# Nanobody edits against a DUF3846 domain-containing protein

A tyrosine on a β-strand marks this site on a DUF3846 domain-containing protein from unclassified Caudoviricetes, offering a binder both an aromatic ring to lean on and a backbone to pair with. Hydrophobic side chains and acidic loops lie around it. All structures and outcomes here are computed, and none has been checked by experiment.

Target sequence: MTAQAKLLVVQPDGTAEVSTMNTDLATLKGIVGGFLEGLYAGDETFLLFNEEGKLKSLEPNHAADLVAADLVARNLGMKIAPWDVLAGPVIFCSVDEEGETRDVPGIALYAAAQLGLNLIEK

Starting nanobody: QVQLVESGGGLVQAGGSLRLSCAASGRTDSIFFMGWFRQAPGKEREFVAAILLKKAKPYYADSVKGRFTISRDNAKNTVYLQMNSLKPEDTAVYYCAASLSPRFSRGGGGWDYWGQGTQVTVSS

Co-folded model of the target and the binder:
């Protein structure tokens, strides 16, 4: 059976959608448009995005960058992001002890909302 | 300045098991992720597994999920790859890698240090 999780997906156009979806690798790859790269944003928050996004000239995702930068600053004390720019669609989630993608943490949803993203539930 | 040394490779029959180890030395306090890649002759290097050392959160390639388990020791400077239900297509040189940033790439970019590799051969 395919597991499901509540994920926040932020598009380069600033669209931010929260929805429950299948978390199999093919589905996640379909969302980001390629092979997945991961970013640990501290606490339980993890981001998934296209590892070749910059090389393939995917559109910059400034909304996701803003949220990710806030999370790593507060959770990891990193005031300068150790990445250039997130590109393409970005998935916010968590990861369990077995490596499965799980629900986006409330702190990530809160940070996104506080930073002005309009979270649309589907 | 991190050095990575793999061990545990060898020859095993299909269906068997092996456990790989990777010991990190040097400035290991800065490592966020350690992981494993593999390269079979004539093929491109491929991601196998990674672990976030701080939280022991694992990540796996689809081809090994359910069969391989990545873990780390309490000191967070040695990682293990338990490989069960081995298949001939798992035959490759396995490389340990370490990332000093909170991101990792399944394609191999962004990994700062690499080991010399250990051979795993799975016979029919």
């Amino acid at each position: 059976m395919t597991a499901q999780a509540k994920l926040l997906v932020v598009q380069p156009d600033g669209t931010a959608e929260v929805s429950t979806m299948n978390t199999d690798l093919a589905t996640l790859k379909g969302i980001v448009g390629g092979f997945l790269e991961g970013l640990y944003a501290g606490d339980e928050t993890f981001l998934l995005f296209n590892e070749e996004g910059k090389l393939k000239s995917l559109e910059p995702n400034h909304a996701a960058d803003l949220v990710a930068a806030d999370l790593v600053a507060r959770n990891l004390g990193m005031k300068i992001a150790p990445w250039d720019v997130l590109a393409g669609p970005v998935i916010f989630c968590s990861v369990d002890e077995e490596g499965e993608t799980r629900d986006v943490p409330g702190i990530a949803l809160y940070a996104a909302a506080q930073l002005g993203l309009n979270l649309i539930e589907k | 300045q991190v050095q990575l040394v793999e061990s545990g490779g060898g020859l095993v029959q299909a269906g068997g098991s092996l456990r790989l180890s990777c010991a990190a030395s040097g400035r290991t306090d800065s490592i966020f992720f350690m992981g494993w890649f593999r390269q079979a002759p004539g093929k491109e290097r491929e991601f196998v597994a990674a672990i976030l050392l701080k939280k022991a959160k694992p990540y796996y390639a689809d081809s090994v999920k359910g069969r391989f388990t990545i873990s780390r020791d309490n000191a967070k400077n040695t990682v293990y790859l338990q490989m069960n239900s081995l298949k001939p297509e798992d035959t490759a040189v396995y490389y340990c890698a370490a990332s000093l940033s909170p991101r990792f790439s399944r394609g191999g970019g962004g990994w700062d240090y690499w080991g010399q590799g250990t051979q795993v051969t799975v016979s029919s």

Numbering is sequential along each chain, not by an antibody scheme. Among the starting binder's complementarity-determining regions (CDRs), CDR1 touches target Tyr40 and Leu76, CDR2 reaches from Tyr40 to Glu44, Phe46 and the stretch from Val95 to Gly99, and CDR3 pairs its backbone with Gly38 and Tyr40. In the framework, binder Asp62 rests against target Leu25, and binder Lys65 forms a salt bridge with target Glu100. Each variant is made from the best design so far and compared with it.

## Phenylalanine 33 to tyrosine

This CDR1 variant scores far below the starting design and is dropped. Binder Phe33 lies against target Tyr40, and tyrosine adds only a hydroxyl. That group may lack room or a polar partner, but the variant cannot be placed reliably enough to tell.

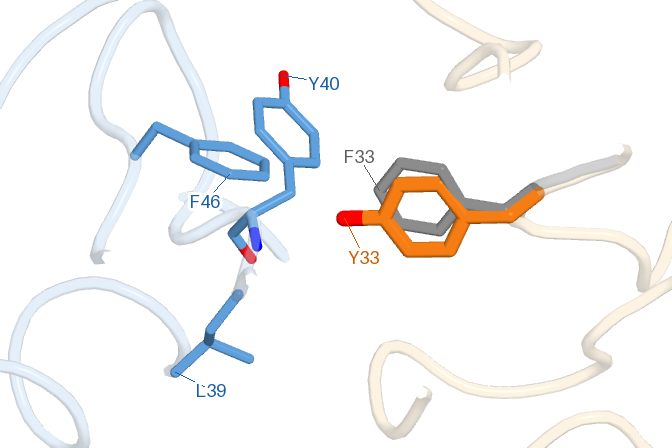
Phenylalanine 33 (gray) to tyrosine (orange), laid onto the earlier design's pose, with target Leu39, Tyr40 and Phe46 (blue). These views use one predicted model apiece and draw its polar contacts as dashes; a bond that most other predictions lack is treated as absent in the text.

## Lysine 55 to arginine, serine 105 to methionine and glycine 107 to tyrosine

Together these edits are predicted to impair binding, and none is kept. In CDR2, Lys55 forms a salt bridge with target Glu44, while Ser105 and Gly107 in CDR3 only graze the target near Glu51. The variant's placement is uncertain, so the loss cannot be traced to any one of the larger side chains.

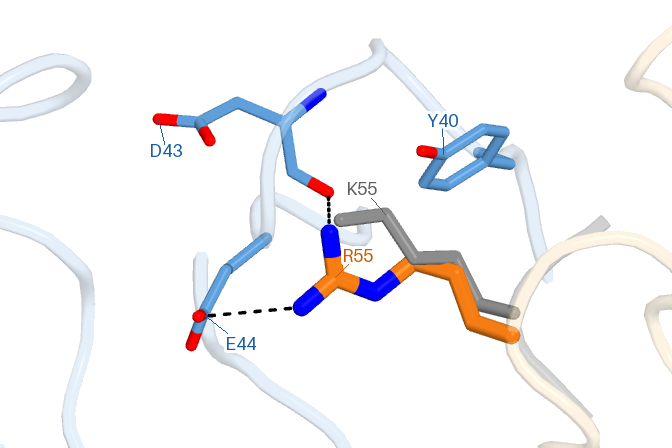
Lysine 55 to arginine, with target Tyr40, Asp43 and Glu44.

## Proline 102 to aspartate

Predicted binding is greatly reduced by this CDR3 edit, so proline stays. Binder Pro102 sits among target Leu39, Tyr40, Leu76, Met78 and Pro82, with a main-chain hydrogen bond to Tyr40. No dependable pose emerges for the variant, plausibly because a carboxylate is costly to bury in such nonpolar surroundings.

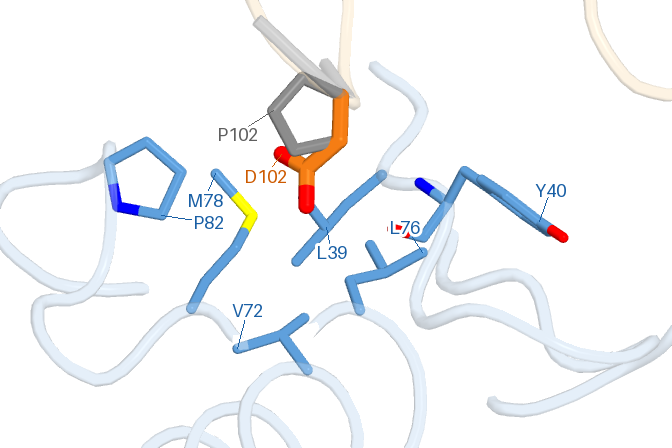
Proline 102 to aspartate, laid onto the earlier design's pose, with target Leu39, Tyr40, Leu76 and Met78.

## Proline 58 to tyrosine

The variant ranks far lower and is set aside. Pro58, in CDR2, lies along target Glu97, Glu98 and Gly99. The tyrosine's contacts cannot be assigned with confidence, but the compact, rigid proline may hold a shape that fits this turn.

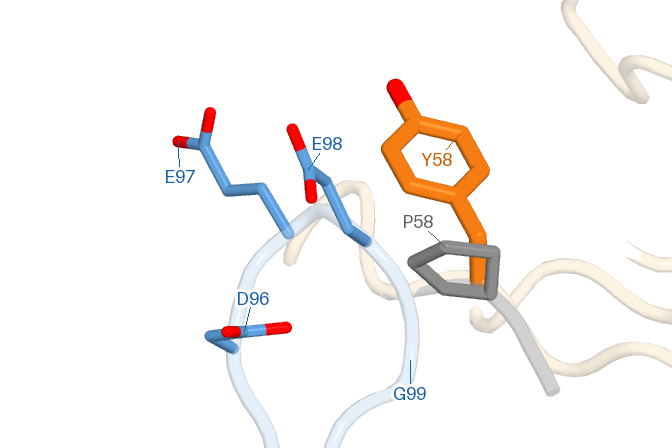
Proline 58 to tyrosine, beside target Asp96 through Gly99.

## Lysine 57 to arginine

This CDR2 edit is predicted to improve binding and is carried forward. Binder Lys57 forms salt bridges with target Glu44 and Glu97, touches Val95 and hydrogen-bonds to its backbone. Arginine gives up the Glu97 bridge, keeps the rest and adds packing against target Phe46, Asp96 and Glu97. Its broad guanidinium group probably covers more surface while preserving the positive charge.

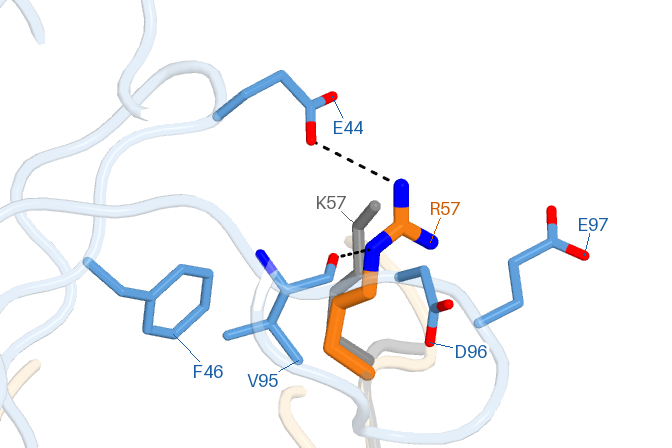
Lysine 57 to arginine, with target Glu44, Phe46, Val95, Asp96 and Glu97.

## Leucine 52 to methionine, serine 105 to valine and arginine 106 to phenylalanine

The combination scores far below the best design so far and is discarded. Beforehand, Leu52 in CDR2 contacts target Tyr40 and Phe46. In CDR3, Ser105 touches target Glu37, and Arg106 hydrogen-bonds with target Leu36 and Glu51. Without a trustworthy structure for the variant, the cause remains open.

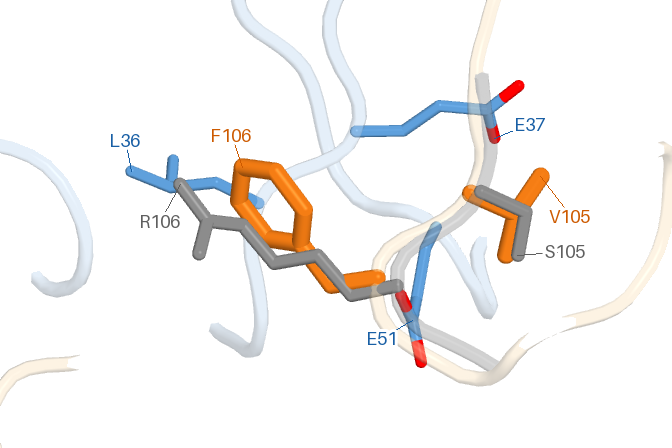
Arginine 106 to phenylalanine and serine 105 to valine, with target Leu36, Glu37 and Glu51.

## Alanine 56 to arginine, proline 58 to leucine and arginine 106 to lysine

With these edits predicted binding is sharply reduced, and all are dropped. Binder Ala56 only brushes target Glu97, whereas binder Pro58 fits against that same turn and binder Arg106 supplies hydrogen bonds. The new pose is unresolved. Losing the proline could contribute, given the earlier tyrosine result, but its effect is not isolated here.

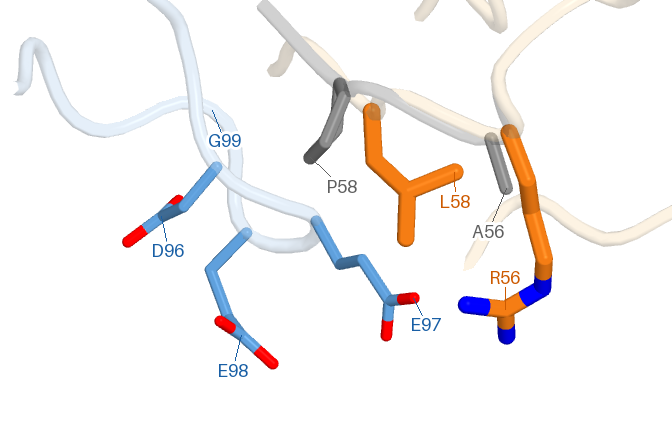
Proline 58 to leucine and alanine 56 to arginine, beside target Asp96 through Gly99.

## Leucine 52 to tyrosine

Tyrosine ranks far lower, and leucine is retained. Binder Leu52 nestles against the rings of target Tyr40 and Phe46. A longer, stiffer side chain with a polar tip may not fit there, although no reliable pose is available to show a clash.

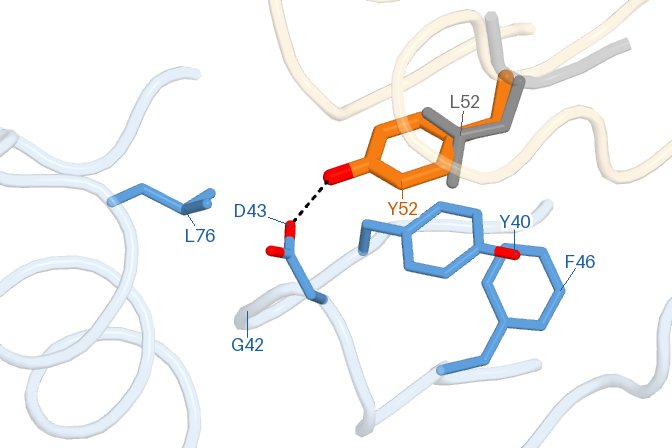
Leucine 52 to tyrosine, with target Tyr40, Asp43, Phe46 and Leu76.

## Phenylalanine 33 to methionine

The edit is predicted to impair binding and is not adopted. Binder Phe33 contacts target Tyr40, whereas methionine finds no consistent partner, and neighboring binder Phe32 also loses its contact with Tyr40. Taken with the tyrosine variant, this suggests a preference for a plain, nonpolar ring.

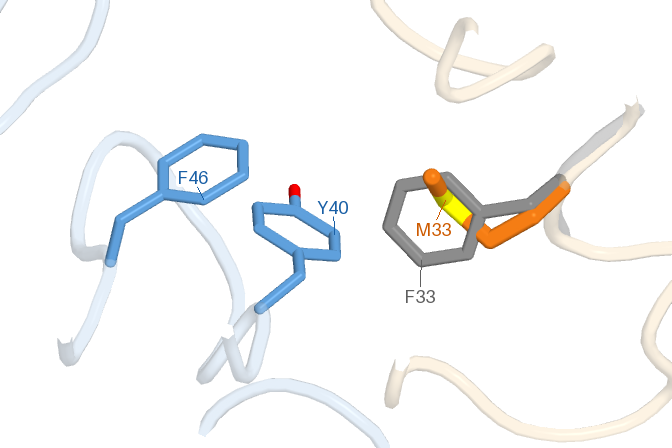
Phenylalanine 33 to methionine, with target Tyr40 and Phe46.

## Tyrosine 59 to phenylalanine, proline 102 to phenylalanine and glycine 107 to lysine

This variant scores above the best design so far and replaces it. Phe59 in CDR2 touches target Phe46 and Val95, as the tyrosine does. Binder Phe102 keeps the main-chain bond to target Tyr40 and contact with Leu39 and Met78, but trades packing against Tyr40, Leu76 and Pro82 for Val72 and Ile80.

Where binder Gly107 offers a backbone hydrogen bond to target Glu51, lysine lies against that residue and forms a salt bridge with target Glu52. Elsewhere, binder Arg103 gains a salt bridge with target Asp84, and binder Phe33 loses contact with target Tyr40. Both packing and charge pairing may help, but this variant cannot separate them.

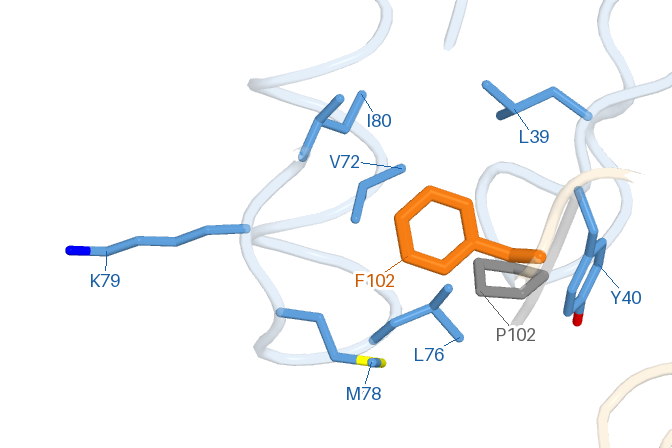
Proline 102 to phenylalanine, with target Leu39, Tyr40, Val72, Met78 and Ile80.

## Phenylalanine 102 to leucine

Predicted binding is improved, and leucine is carried forward. The main-chain bond to target Tyr40 persists. The side chain still meets target Val72 and now touches Leu76 in place of Leu39, Met78 and Ile80, while binder Phe32 loses contact with target Tyr40. The smaller, branched leucine may fit this helical surface more comfortably than a ring.

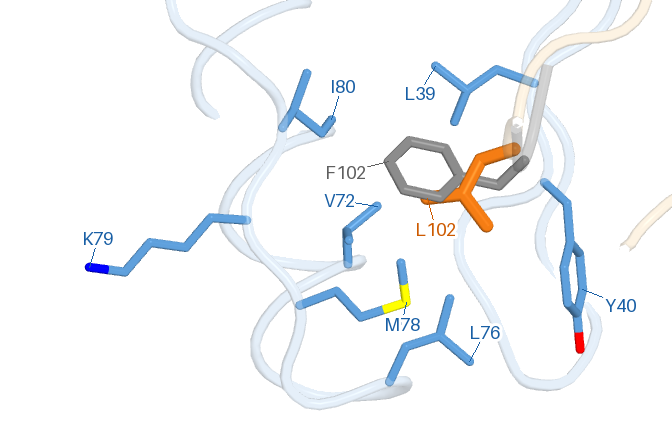
Phenylalanine 102 to leucine, with target Leu39, Tyr40, Val72, Leu76 and Met78.

## Phenylalanine 59 to tyrosine

Restoring the original tyrosine ranks lower, so phenylalanine stays. Both residues lie against target Phe46 and Val95, and the contacts do not explain the difference. One possibility is that the hydroxyl sheds water beside this hydrophobic patch without gaining a hydrogen bond.

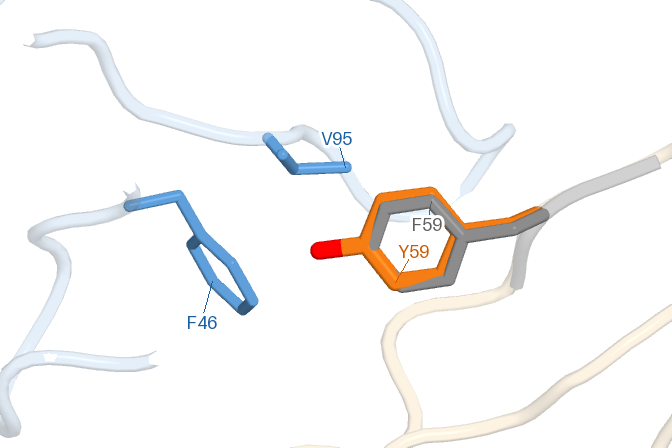
Phenylalanine 59 to tyrosine, with target Phe46 and Val95.

## Leucine 52 to tryptophan

Tryptophan is predicted to impair binding severely and is rejected. Binder Leu52 fits against target Tyr40 and Phe46, while the variant has no well-defined placement. As with tyrosine at this position, a large aromatic side chain probably exceeds the available space.

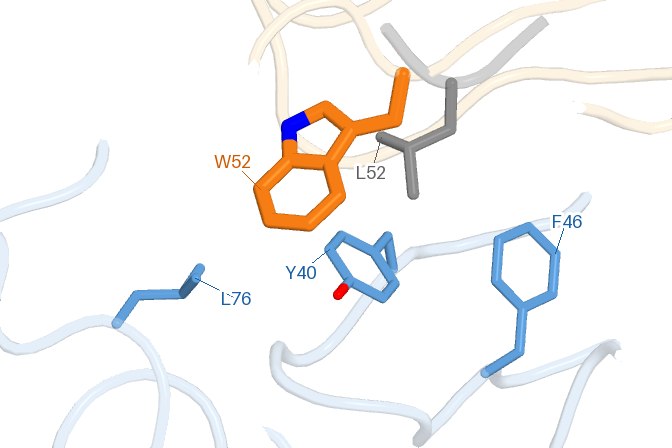
Leucine 52 to tryptophan, with target Tyr40, Phe46 and Leu76.

## Arginine 106 to tyrosine

This CDR3 variant ranks higher and becomes the best design so far. Binder Arg106 hydrogen-bonds to the backbone of target Leu36 and, through its own backbone, to target Glu51. Tyrosine instead packs against Leu36. Binder Lys107 also gains contact with target Phe35, while binder Lys55 loses contact with target Asp43. Covering this nonpolar surface may be worth more than hydrogen bonds that compete with water.

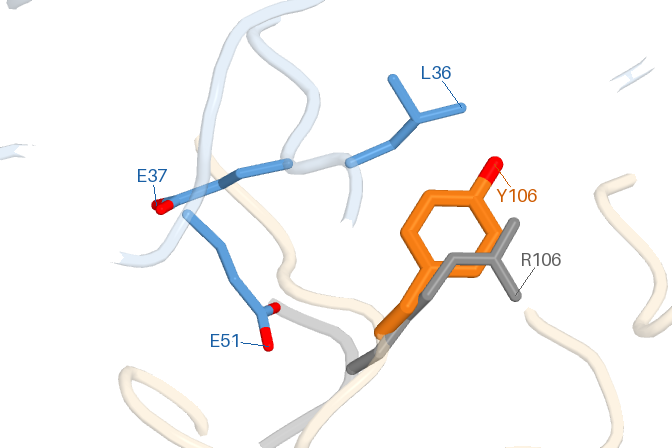
Arginine 106 to tyrosine, with target Leu36, Glu37 and Glu51.

## Proline 58 to tyrosine in the updated design

Predicted binding is again greatly reduced, and proline remains. Tyrosine makes a main-chain hydrogen bond with target Gly99 but gives up proline's packing along Glu97 to Gly99. Binder Phe33 and Arg57 both lose contact with target Phe46, and binder Asp62 leaves target Leu25. Such scattered losses suggest that the proline helps seat much of the binding face.

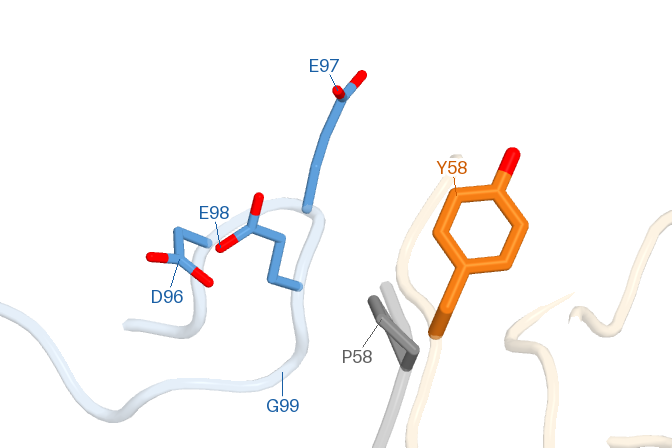
Proline 58 to tyrosine, with target Asp96, Glu97, Glu98 and Gly99.

## Phenylalanine 59 to tyrosine in the updated design

The variant scores below the best design so far and is not kept. The ring still meets target Phe46 and Val95, but this time binder Arg57 loses its contact with Phe46. The repeated result supports a predicted preference for a ring without the hydroxyl.

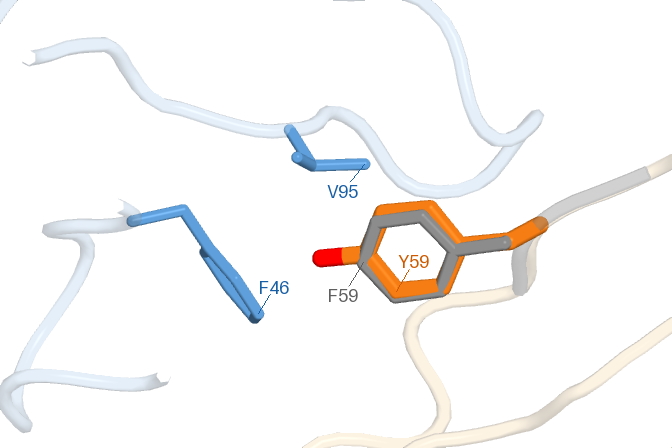
Phenylalanine 59 to tyrosine, beside target Phe46 and Val95.

## Arginine 57 to asparagine, arginine 103 to isoleucine and tyrosine 106 to serine

These edits together rank far lower and are discarded. Binder Asn57 touches target Phe46 and hydrogen-bonds to the backbone of Val95 and Asp96, but lacks the salt bridge with Glu44. In CDR3, Ile103 lies against target Glu37, Leu39, Phe49 and Trp83 without arginine's bridges to Glu37 and Asp84. Binder Ser106 exchanges packing against target Leu36 for hydrogen bonds with Glu51, and CDR1 loses contact with target Met78 and Phe46. Removing positive charge from an acidic site is a likely cost, though no single edit can be blamed.

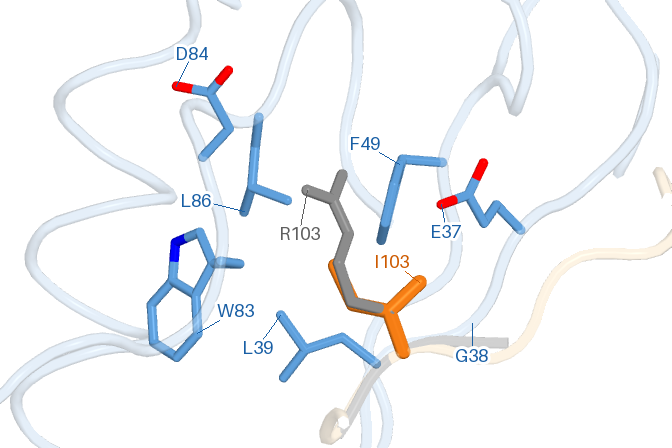
Arginine 103 to isoleucine, with target Glu37, Leu39, Phe49, Trp83 and Asp84.

## Proline 58 to threonine, leucine 102 to proline and tyrosine 106 to arginine

This combination is predicted to impair binding greatly and is not carried forward. Binder Thr58 only skims target Glu97 to Gly99, and binder Arg106 scarcely reaches target Leu36, so both lose their predecessors' packing. Binder Pro102 keeps the main-chain bond to target Tyr40 but shifts from Val72 and Leu76 toward Leu39, Tyr40 and Pro82. The same contacts with target Phe46 and Leu25 disappear as with tyrosine at position 58, which hints at a role for the missing Pro58 without isolating it.

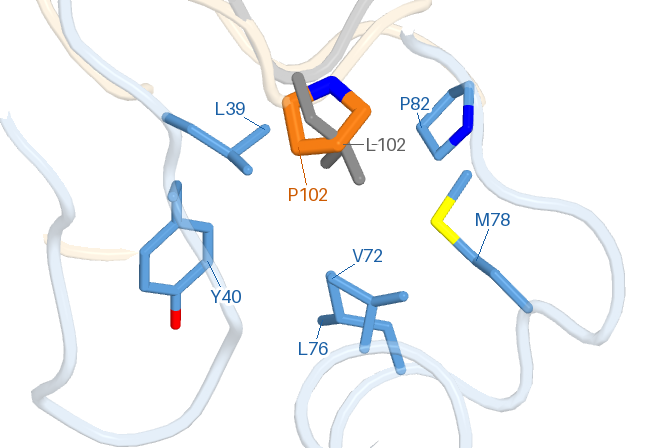
Leucine 102 to proline, with target Leu39, Tyr40, Val72, Leu76 and Pro82.

## The resulting design and what the target favors

The best design overall carries lysine 57 to arginine, tyrosine 59 to phenylalanine, proline 102 to leucine, arginine 106 to tyrosine and glycine 107 to lysine. It scores far above the starting design, and its interface is predicted with confidence.

Final sequence: QVQLVESGGGLVQAGGSLRLSCAASGRTDSIFFMGWFRQAPGKEREFVAAILLKKARPFYADSVKGRFTISRDNAKNTVYLQMNSLKPEDTAVYYCAASLSLRFSYKGGGWDYWGQGTQVTVSS

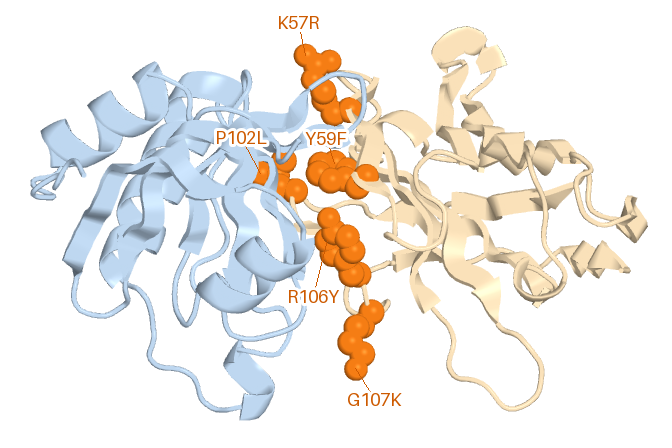
The whole final complex, with the target pale blue, the binder pale orange and side chains that differ from the start as orange spheres.

The predictions favor a CDR3 whose backbone, at positions 102 and 104, pairs with target Tyr40 and Gly38, surrounded by closely fitted hydrophobic side chains. Leucine at 102 suits target Val72, Leu76 and Met78, and tyrosine at 106 covers target Leu36. Binder Phe33 and Leu52 meet target Tyr40 and Phe46, binder Phe59 meets target Phe46 and Val95, and proline at 58 follows the target's turn at Glu97 to Gly99.

Around this core, the favored design sets positive side chains against the target's acids: Lys55 and Arg57 against Glu44, Lys65 against Glu100, Arg103 against Glu37 and Asp84, and Lys107 against Glu52. Of these, only the choice of arginine at 57 rests on a single-edit comparison. The predictions argue against aspartate at binder position 102, large rings at 52, tyrosine or methionine at 33, a ring hydroxyl at 59 and replacing the proline at 58.